Designing a minibinder for a MalT-like TPR protein

A binder at this site faced a mixed chemical problem: exposed hydrophobic side chains lay among charged groups, amides and loop backbone. Covering the greasy parts of such a surface is generally favorable, but any polar group stripped of water needs a new partner. The target was the MalT-like TPR region domain-containing protein from Sphaerobolus stellatus, and the binder was a helical protein of 72 residues.

The target sequence: MCQDQLEDAEKSFQDALELHKQAQDVLGQANDLRKLGELYMHRDQLEEAEKNFQDALELHKQAQSVIGKANDLWDLGRLYMCQHQLEEAEKSLQDALELYEQAQSVLGQANTHYDLGRLYMCCDQNNQAENSLNTALALYKQINMQIYEASVLELLSQLEIHNIN

The starting binder: MTKAEYHAILRVKLPAAQDRLADLFKAIRELSADIASDGSNLKERKATLDELQSAVIDTQEAIEFYKRELAK

The predicted pose of the binder on its target:
């Protein structure tokens, strides 16, 4: 990944954030901050990523966006997994799941169950991992996302081998 | 802008966003099926899927917002 492309992307999101602040567009600001958090996460700037996701979450609460809040919590959950903060990861992912269910976002639910499955595998909670991964598989099949089905099946295969051994 | 003028704008934006969401899911399904049948260029194709998935998430949030504003 080219460093110049990442710096151009950062500038573009920062410019959008400033314009949304000037327009007093709370939802736009929240989404700009979430995209900045994603960028910082790609750059392994995890503390900056967390600050941006937390700021986005606060603005999405202010804007009363159910899906926006769910997206931020999903991103925080993945961030906490990267930092090996497994209790914080589980709470953020469970909170995101509840909101995605409320919003009837099948893709959000599938992604969150997938990441919960990965989390439970890291914790050696194999039964919970299998349950989450089977749920994610069913949801990805519902929306015909075959490559993500394959990703789930790969993890289920790894889990099956671990259980036998 | 009056409430009626604002709602008239949203009544155009909402179905357009719903149509965009349908198109995004179709694009994801087609690309996912192509990858399953031919695994070439997997890295670039997965990056494209991630971009499409991000667009789905953003579009769903916009639809939620338009519906909530129209209910006021």
């Amino acid at each position: 990944m080219c460093q110049d492309q990442l710096e151009d992307a950062e500038k573009s999101f920062q410019d959008a954030l400033e314009l949304h602040k000037q327009a007093q567009d709370v939802l736009g600001q929240a989404n700009d901050l979430r995209k900045l958090g994603e960028l910082y996460m790609h750059r392994d700037q995890l503390e900056e990523a967390e600050k941006n996701f937390q700021d986005a979450l606060e603005l999405h609460k202010q804007a009363q966006s159910v899906i926006g809040k769910a997206n931020d919590l999903w991103d925080l959950g993945r961030l906490y997994m990267c930092q090996h903060q497994l209790e914080e990861a589980e709470k953020s992912l469970q909170d995101a799941l509840e909101l995605y269910e409320q919003a009837q976002s099948v893709l959000g639910q599938a992604n969150t169950h997938y990441d919960l499955g990965r989390l439970y595998m890291c914790c050696d909670q194999n039964n919970q991992a299998e349950n989450s991964l089977n749920t994610a598989l069913a949801l990805y099949k519902q929306i015909n996302m075959q490559i993500y089905e394959a990703s789930v099946l790969e993890l289920l295969s790894q889990l099956e081998i671990h259980n036998i051994n | 802008m009056t409430k009626a003028e604002y709602h008239a704008i949203l009544r155009v934006k909402l179905p357009a966003a719903q149509d965009r969401l349908a198109d995004l899911f179709k694009a994801i399904r087609e690309l996912s099926a192509d990858i399953a049948s031919d695994g070439s260029n997997l890295k670039e194709r997965k990056a494209t899927l991630d971009e499409l998935q991000s667009a789905v998430i953003d579009t769903q949030e916009a639809i939620e917002f338009y519906k909530r504003e129209l209910a006021k």

All the structures and outcomes here were predicted by computer, and none was tested in the laboratory. Each design was made from the best one so far, which we will call the working design, and was compared with it.

Design 1. We begin on the binder's second helix with A62Y, at an alanine that had no lasting contact with the target. The design ranked higher, and the substitution was kept. The tyrosine lay against target L27, so its ring probably covered a hydrophobic surface that alanine could not reach.

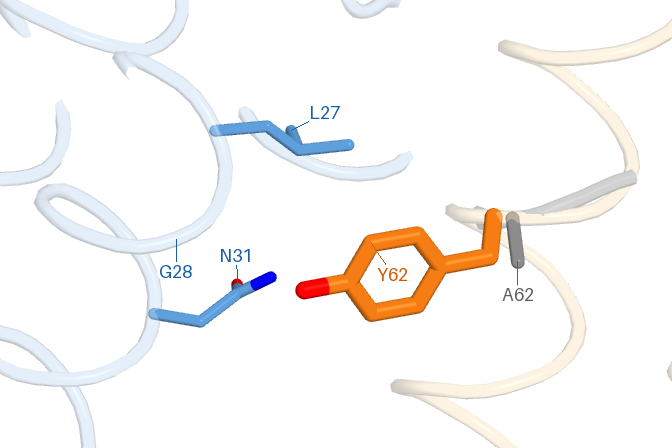
A62Y beside target L27, G28 and N31, with the old side chain gray, the new one orange and target residues blue. Each close-up shows one of several predicted models, with close polar atoms joined by dashes; the discussion ignores those that don't recur across predictions.

Design 2. Next door, E61L replaced a glutamate that hydrogen-bonded to target N31, H60 and S65 and rested against L27, H60, I67 and G68. The predicted effect was strongly negative, so the glutamate stayed. The binder could no longer be placed reliably on the target. A leucine side chain cannot form hydrogen bonds, and it presumably left those polar groups without a partner.

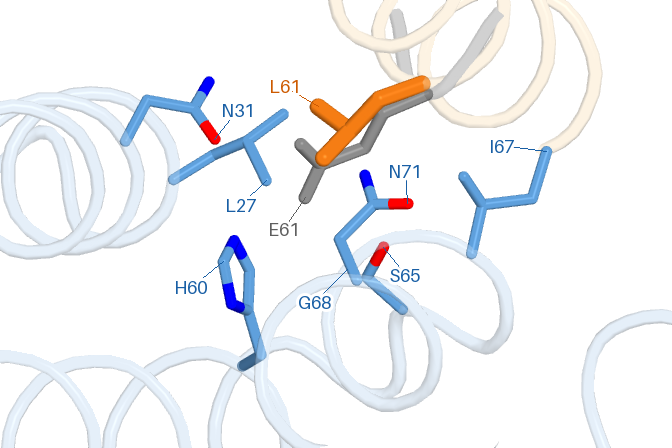
E61L among target N31, H60, S65 and I67.

Design 3. On the first helix, S32M changed a serine that touched target I147 and hydrogen-bonded to its backbone. This design ranked lower and was dropped. Methionine lay against target M145 and Q146 instead, and contacts shifted elsewhere, with binder F25 and R29 losing hold of that stretch. The extra bulk and the missing backbone bond may both have unsettled the fit.

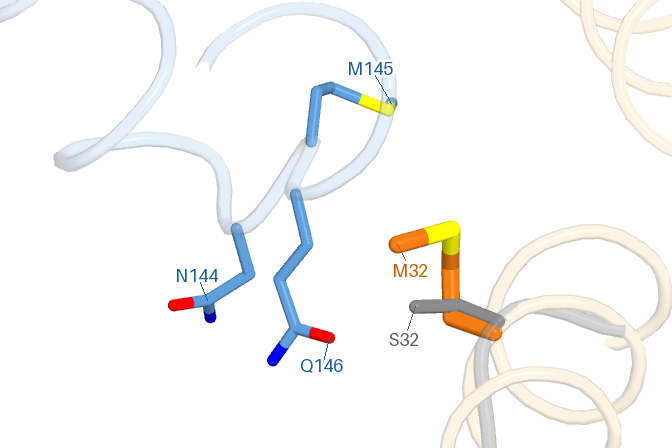
S32M near target N144, M145 and Q146, with the old binder laid onto the new pose.

Design 4. F25N put a small amide in place of a first-helix ring that leaned on target M145. The predicted effect was negative, and phenylalanine remained. Asparagine found no consistent partner, which suggested that the target's methionine was better served by a large nonpolar neighbor.

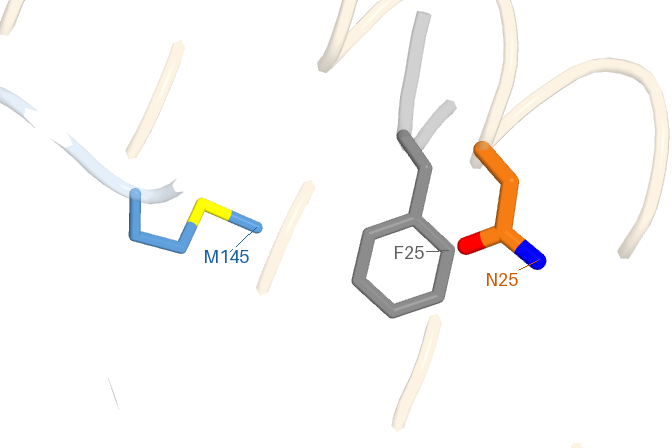
F25N beside target M145.

Design 5. E61K reversed the charge of the glutamate bonded to target N31, H60 and S65. It ranked far lower and was discarded. No dependable model of the complex emerged. Lysine was probably a poor match because it is long, positive and unable to accept hydrogen bonds.

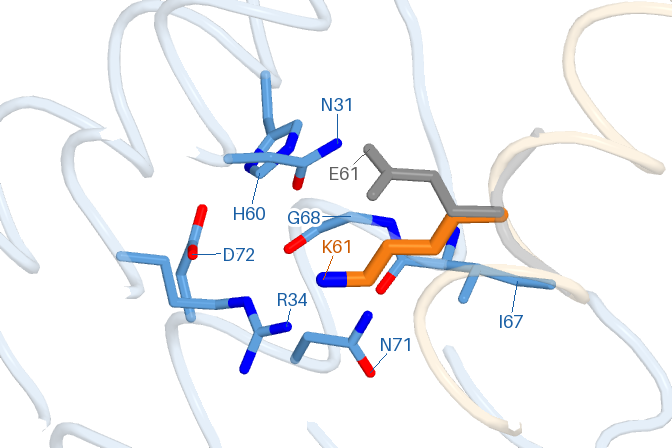
E61K laid onto the earlier design's pose, near target N31, R34, H60 and I67.

Design 6. A36V enlarged a first-helix alanine that had no regular contact with the target. Here the predicted effect was positive, and valine joined the working design. It reached target Q146 and I147, likely extending the nonpolar contact along this helix.

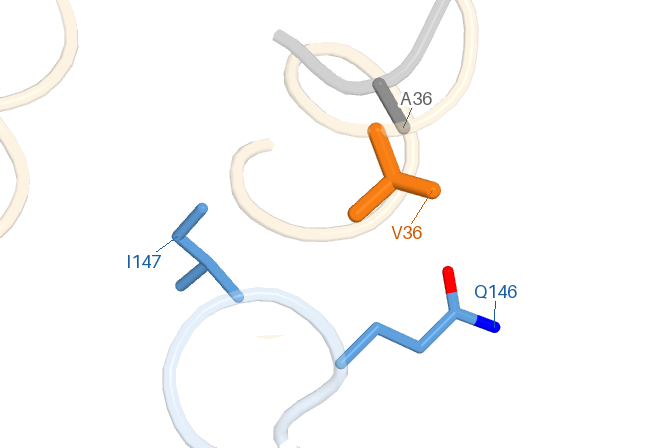
A36V beside target Q146 and I147.

Design 7. On the second helix, E64L removed a glutamate that lay along target S65, V66 and I67, hydrogen-bonding to the serine and to the backbone of the other two. The design ranked far lower and was set aside. Its position on the target became uncertain. The likely cause was that a carboxylate can accept bonds from backbone NH groups at the start of a helix, whereas leucine cannot.

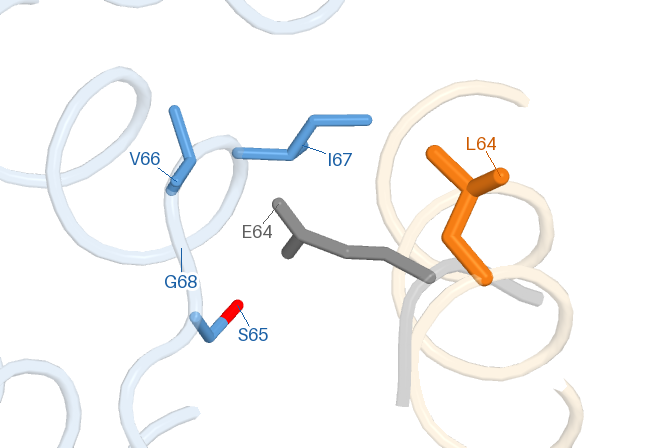
E64L against target S65, V66, I67 and G68.

Design 8. F25V shrank the phenylalanine, which now touched both L107 and M145 of the target. The predicted effect was negative, so the ring stayed. Valine only grazed M145. Taken with the asparagine result, this implied that the position needed reach as well as hydrophobic character.

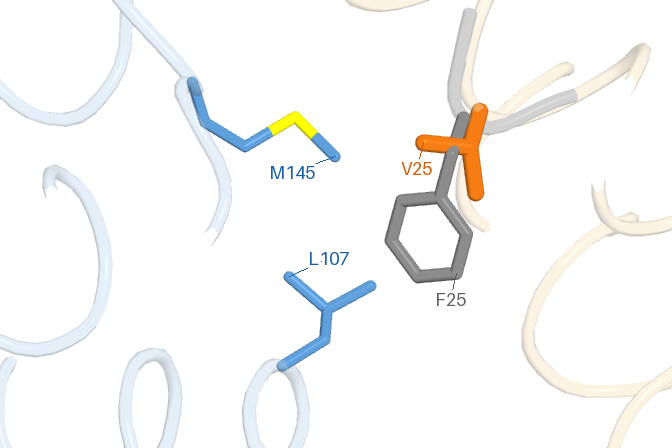
F25V near target L107 and M145.

Design 9. S32K replaced the serine that sat against target I147 and bonded to the backbone of Q146 and I147. Ranking far lower, this design went no further. It had no trustworthy placement to inspect, but lysine, like methionine, was probably too large for so close an approach to the backbone, and it added a charge to accommodate.

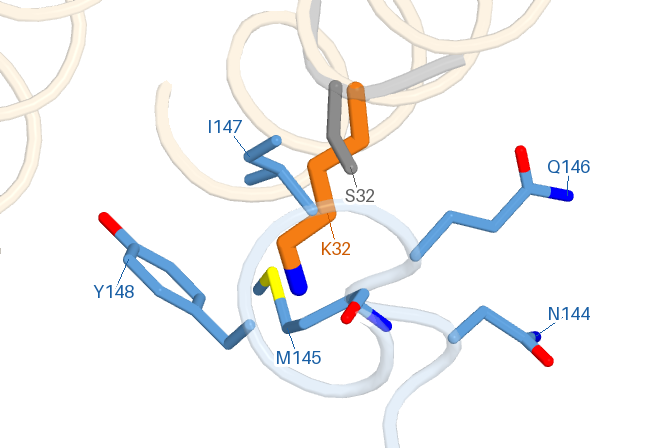
S32K laid onto the earlier design's pose, beside target N144 through Y148.

Design 10. V36I added one carbon to the valine touching target Q146 and I147. The ranking was essentially unchanged, and valine was retained. Isoleucine contacted only Q146, so the added bulk apparently found nothing more to cover.

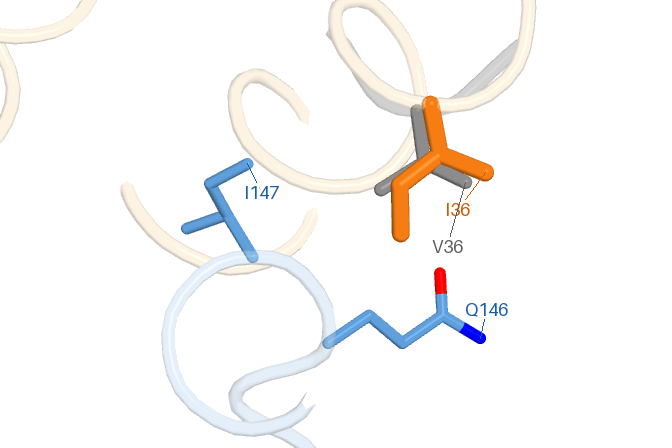
V36I beside target Q146 and I147.

Design 11. I57L moved the branch point of a second-helix side chain that rested on target N71. The predicted effect was positive, making this the working design. Leucine kept that contact and also met target W74 and L107. Since the two residues are isomers, shape was a plausible explanation, perhaps helped by leucine's greater preference for helices.

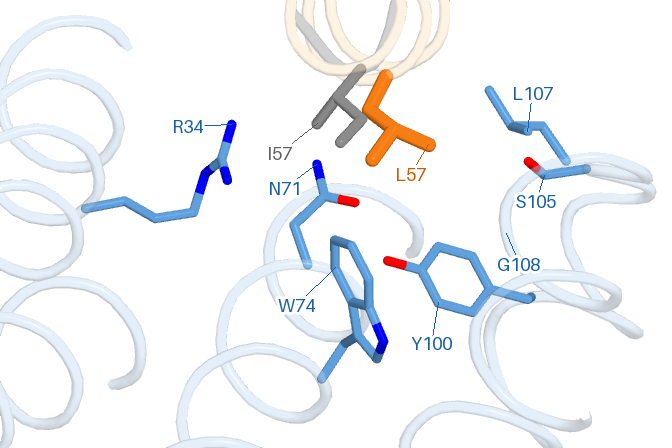
I57L among target R34, N71, W74 and L107.

Design 12. L42V shortened a second-helix leucine that made no persistent contact with the target. The predicted effect was neutral, and the substitution was not adopted. Valine made none either, consistent with a position outside the interface.

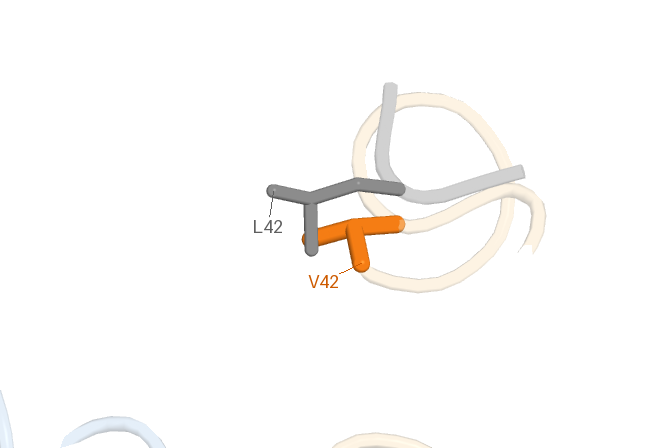
L42V, with no target residue close enough to be drawn.

Design 13. Near the end of the second helix, R68H replaced an arginine that touched target Q64 and bonded to the backbone of A63 and Q64. The design ranked about level, so arginine stayed. Histidine lost those contacts, while binder R29 gained a bond to the backbone of target I143. Either the lost bonds contributed little, or the new one compensated.

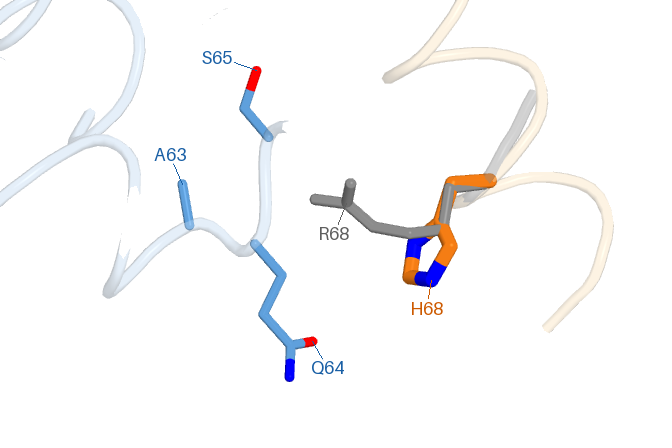
R68H near target A63, Q64 and S65.

Design 14. E61D shortened the glutamate bonded to target N31, H60 and S65 while preserving its charge. The ranking hardly moved, and the working design stood. Aspartate kept the same hydrogen-bond partners, which probably explained the tolerance. It made less packing contact, while binder S54 gained bonds to target R34.

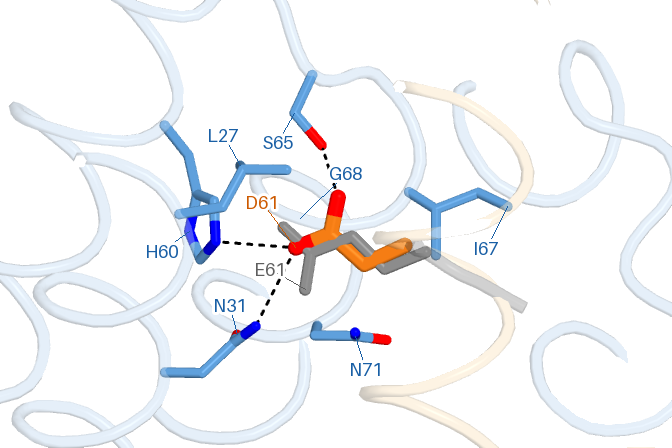
E61D among target L27, N31, H60 and S65.

Design 15. E61S offered the same polar cluster a small, neutral hydroxyl in place of the carboxylate. This design ranked higher and was carried forward. Serine bonded only to target N31 and touched I67, while binder S54 gained bonds to target R34 and E38. Evidently the charge was dispensable. A small polar group may have been cheaper to bury, though the contacts did not fully explain the gain.

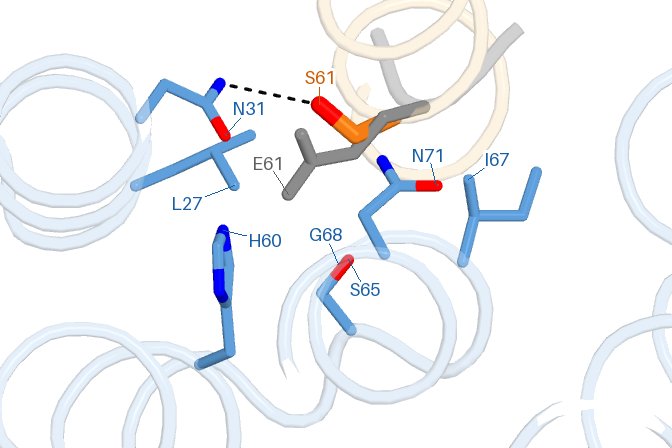
E61S among target N31, H60, S65 and I67.

Design 16. Two substitutions came together: I28M on the first helix, where isoleucine touched target M145, and L57Q on the second, where leucine lay against target R34, N71 and W74. The predicted effect was positive, and both were kept. Methionine spanned target L107 and M145, while glutamine gave up W74 and hydrogen-bonded to R34 and N71. A few other contacts lapsed, including that of binder V56 with target L107. Broader hydrophobic cover or better polar pairing could have been responsible, but neither substitution was tested alone.

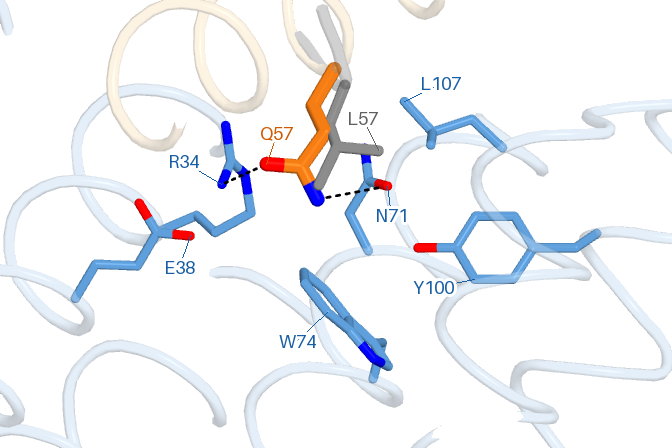
L57Q among target R34, N71, W74 and L107.

Design 17. E64D shortened the glutamate bonded to target S65 and the backbone of V66 and I67. It ranked lower, and glutamate was retained. Aspartate held only the bond to V66, suggesting that the carboxylate needed the longer side chain to reach all its partners.

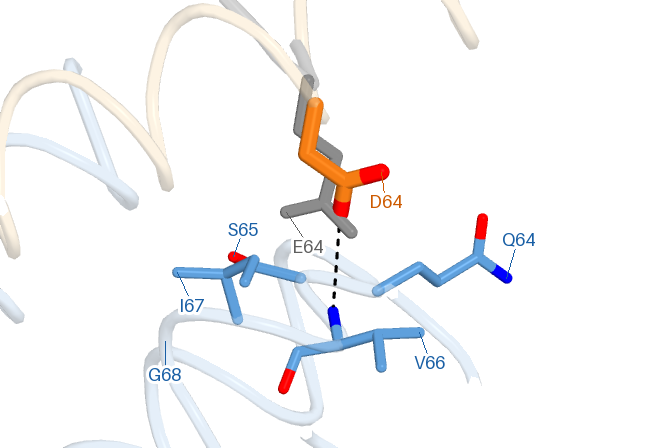
E64D beside target S65, V66 and I67.

The best overall was design 16, which ranked far higher than the start and differed from it by I28M, A36V, I57Q, E61S and A62Y.

Its sequence: MTKAEYHAILRVKLPAAQDRLADLFKAMRELSADIVSDGSNLKERKATLDELQSAVQDTQSYIEFYKRELAK

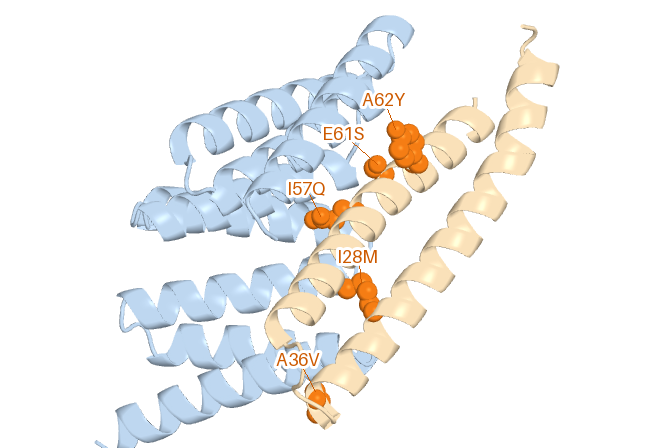
The final complex, with the target pale blue, the binder pale orange and side chains that differ from the start as orange spheres.

So what did this target want? On the binder's first helix, the predictions favored hydrophobic cover: a large ring at 25 over target L107 and M145, and valine or isoleucine at 36 by target Q146. Between them, position 32 did best as a small serine bonded to the target's backbone. On the second helix, they favored a full-length glutamate at 64 against target S65 through I67, a small polar residue at 61 facing target N31, and tyrosine at 62 over target L27. Methionine at 28 and glutamine at 57 were favored as a pair. Binder Q53 bonded to target N111, and binder D58 formed salt bridges with target R34 and K35, although neither position was varied. For predicted binding, the things to avoid were long side chains at 32, smaller ones at 25, leucine or lysine at 61, and shortening or removing the acidic side chain at 64.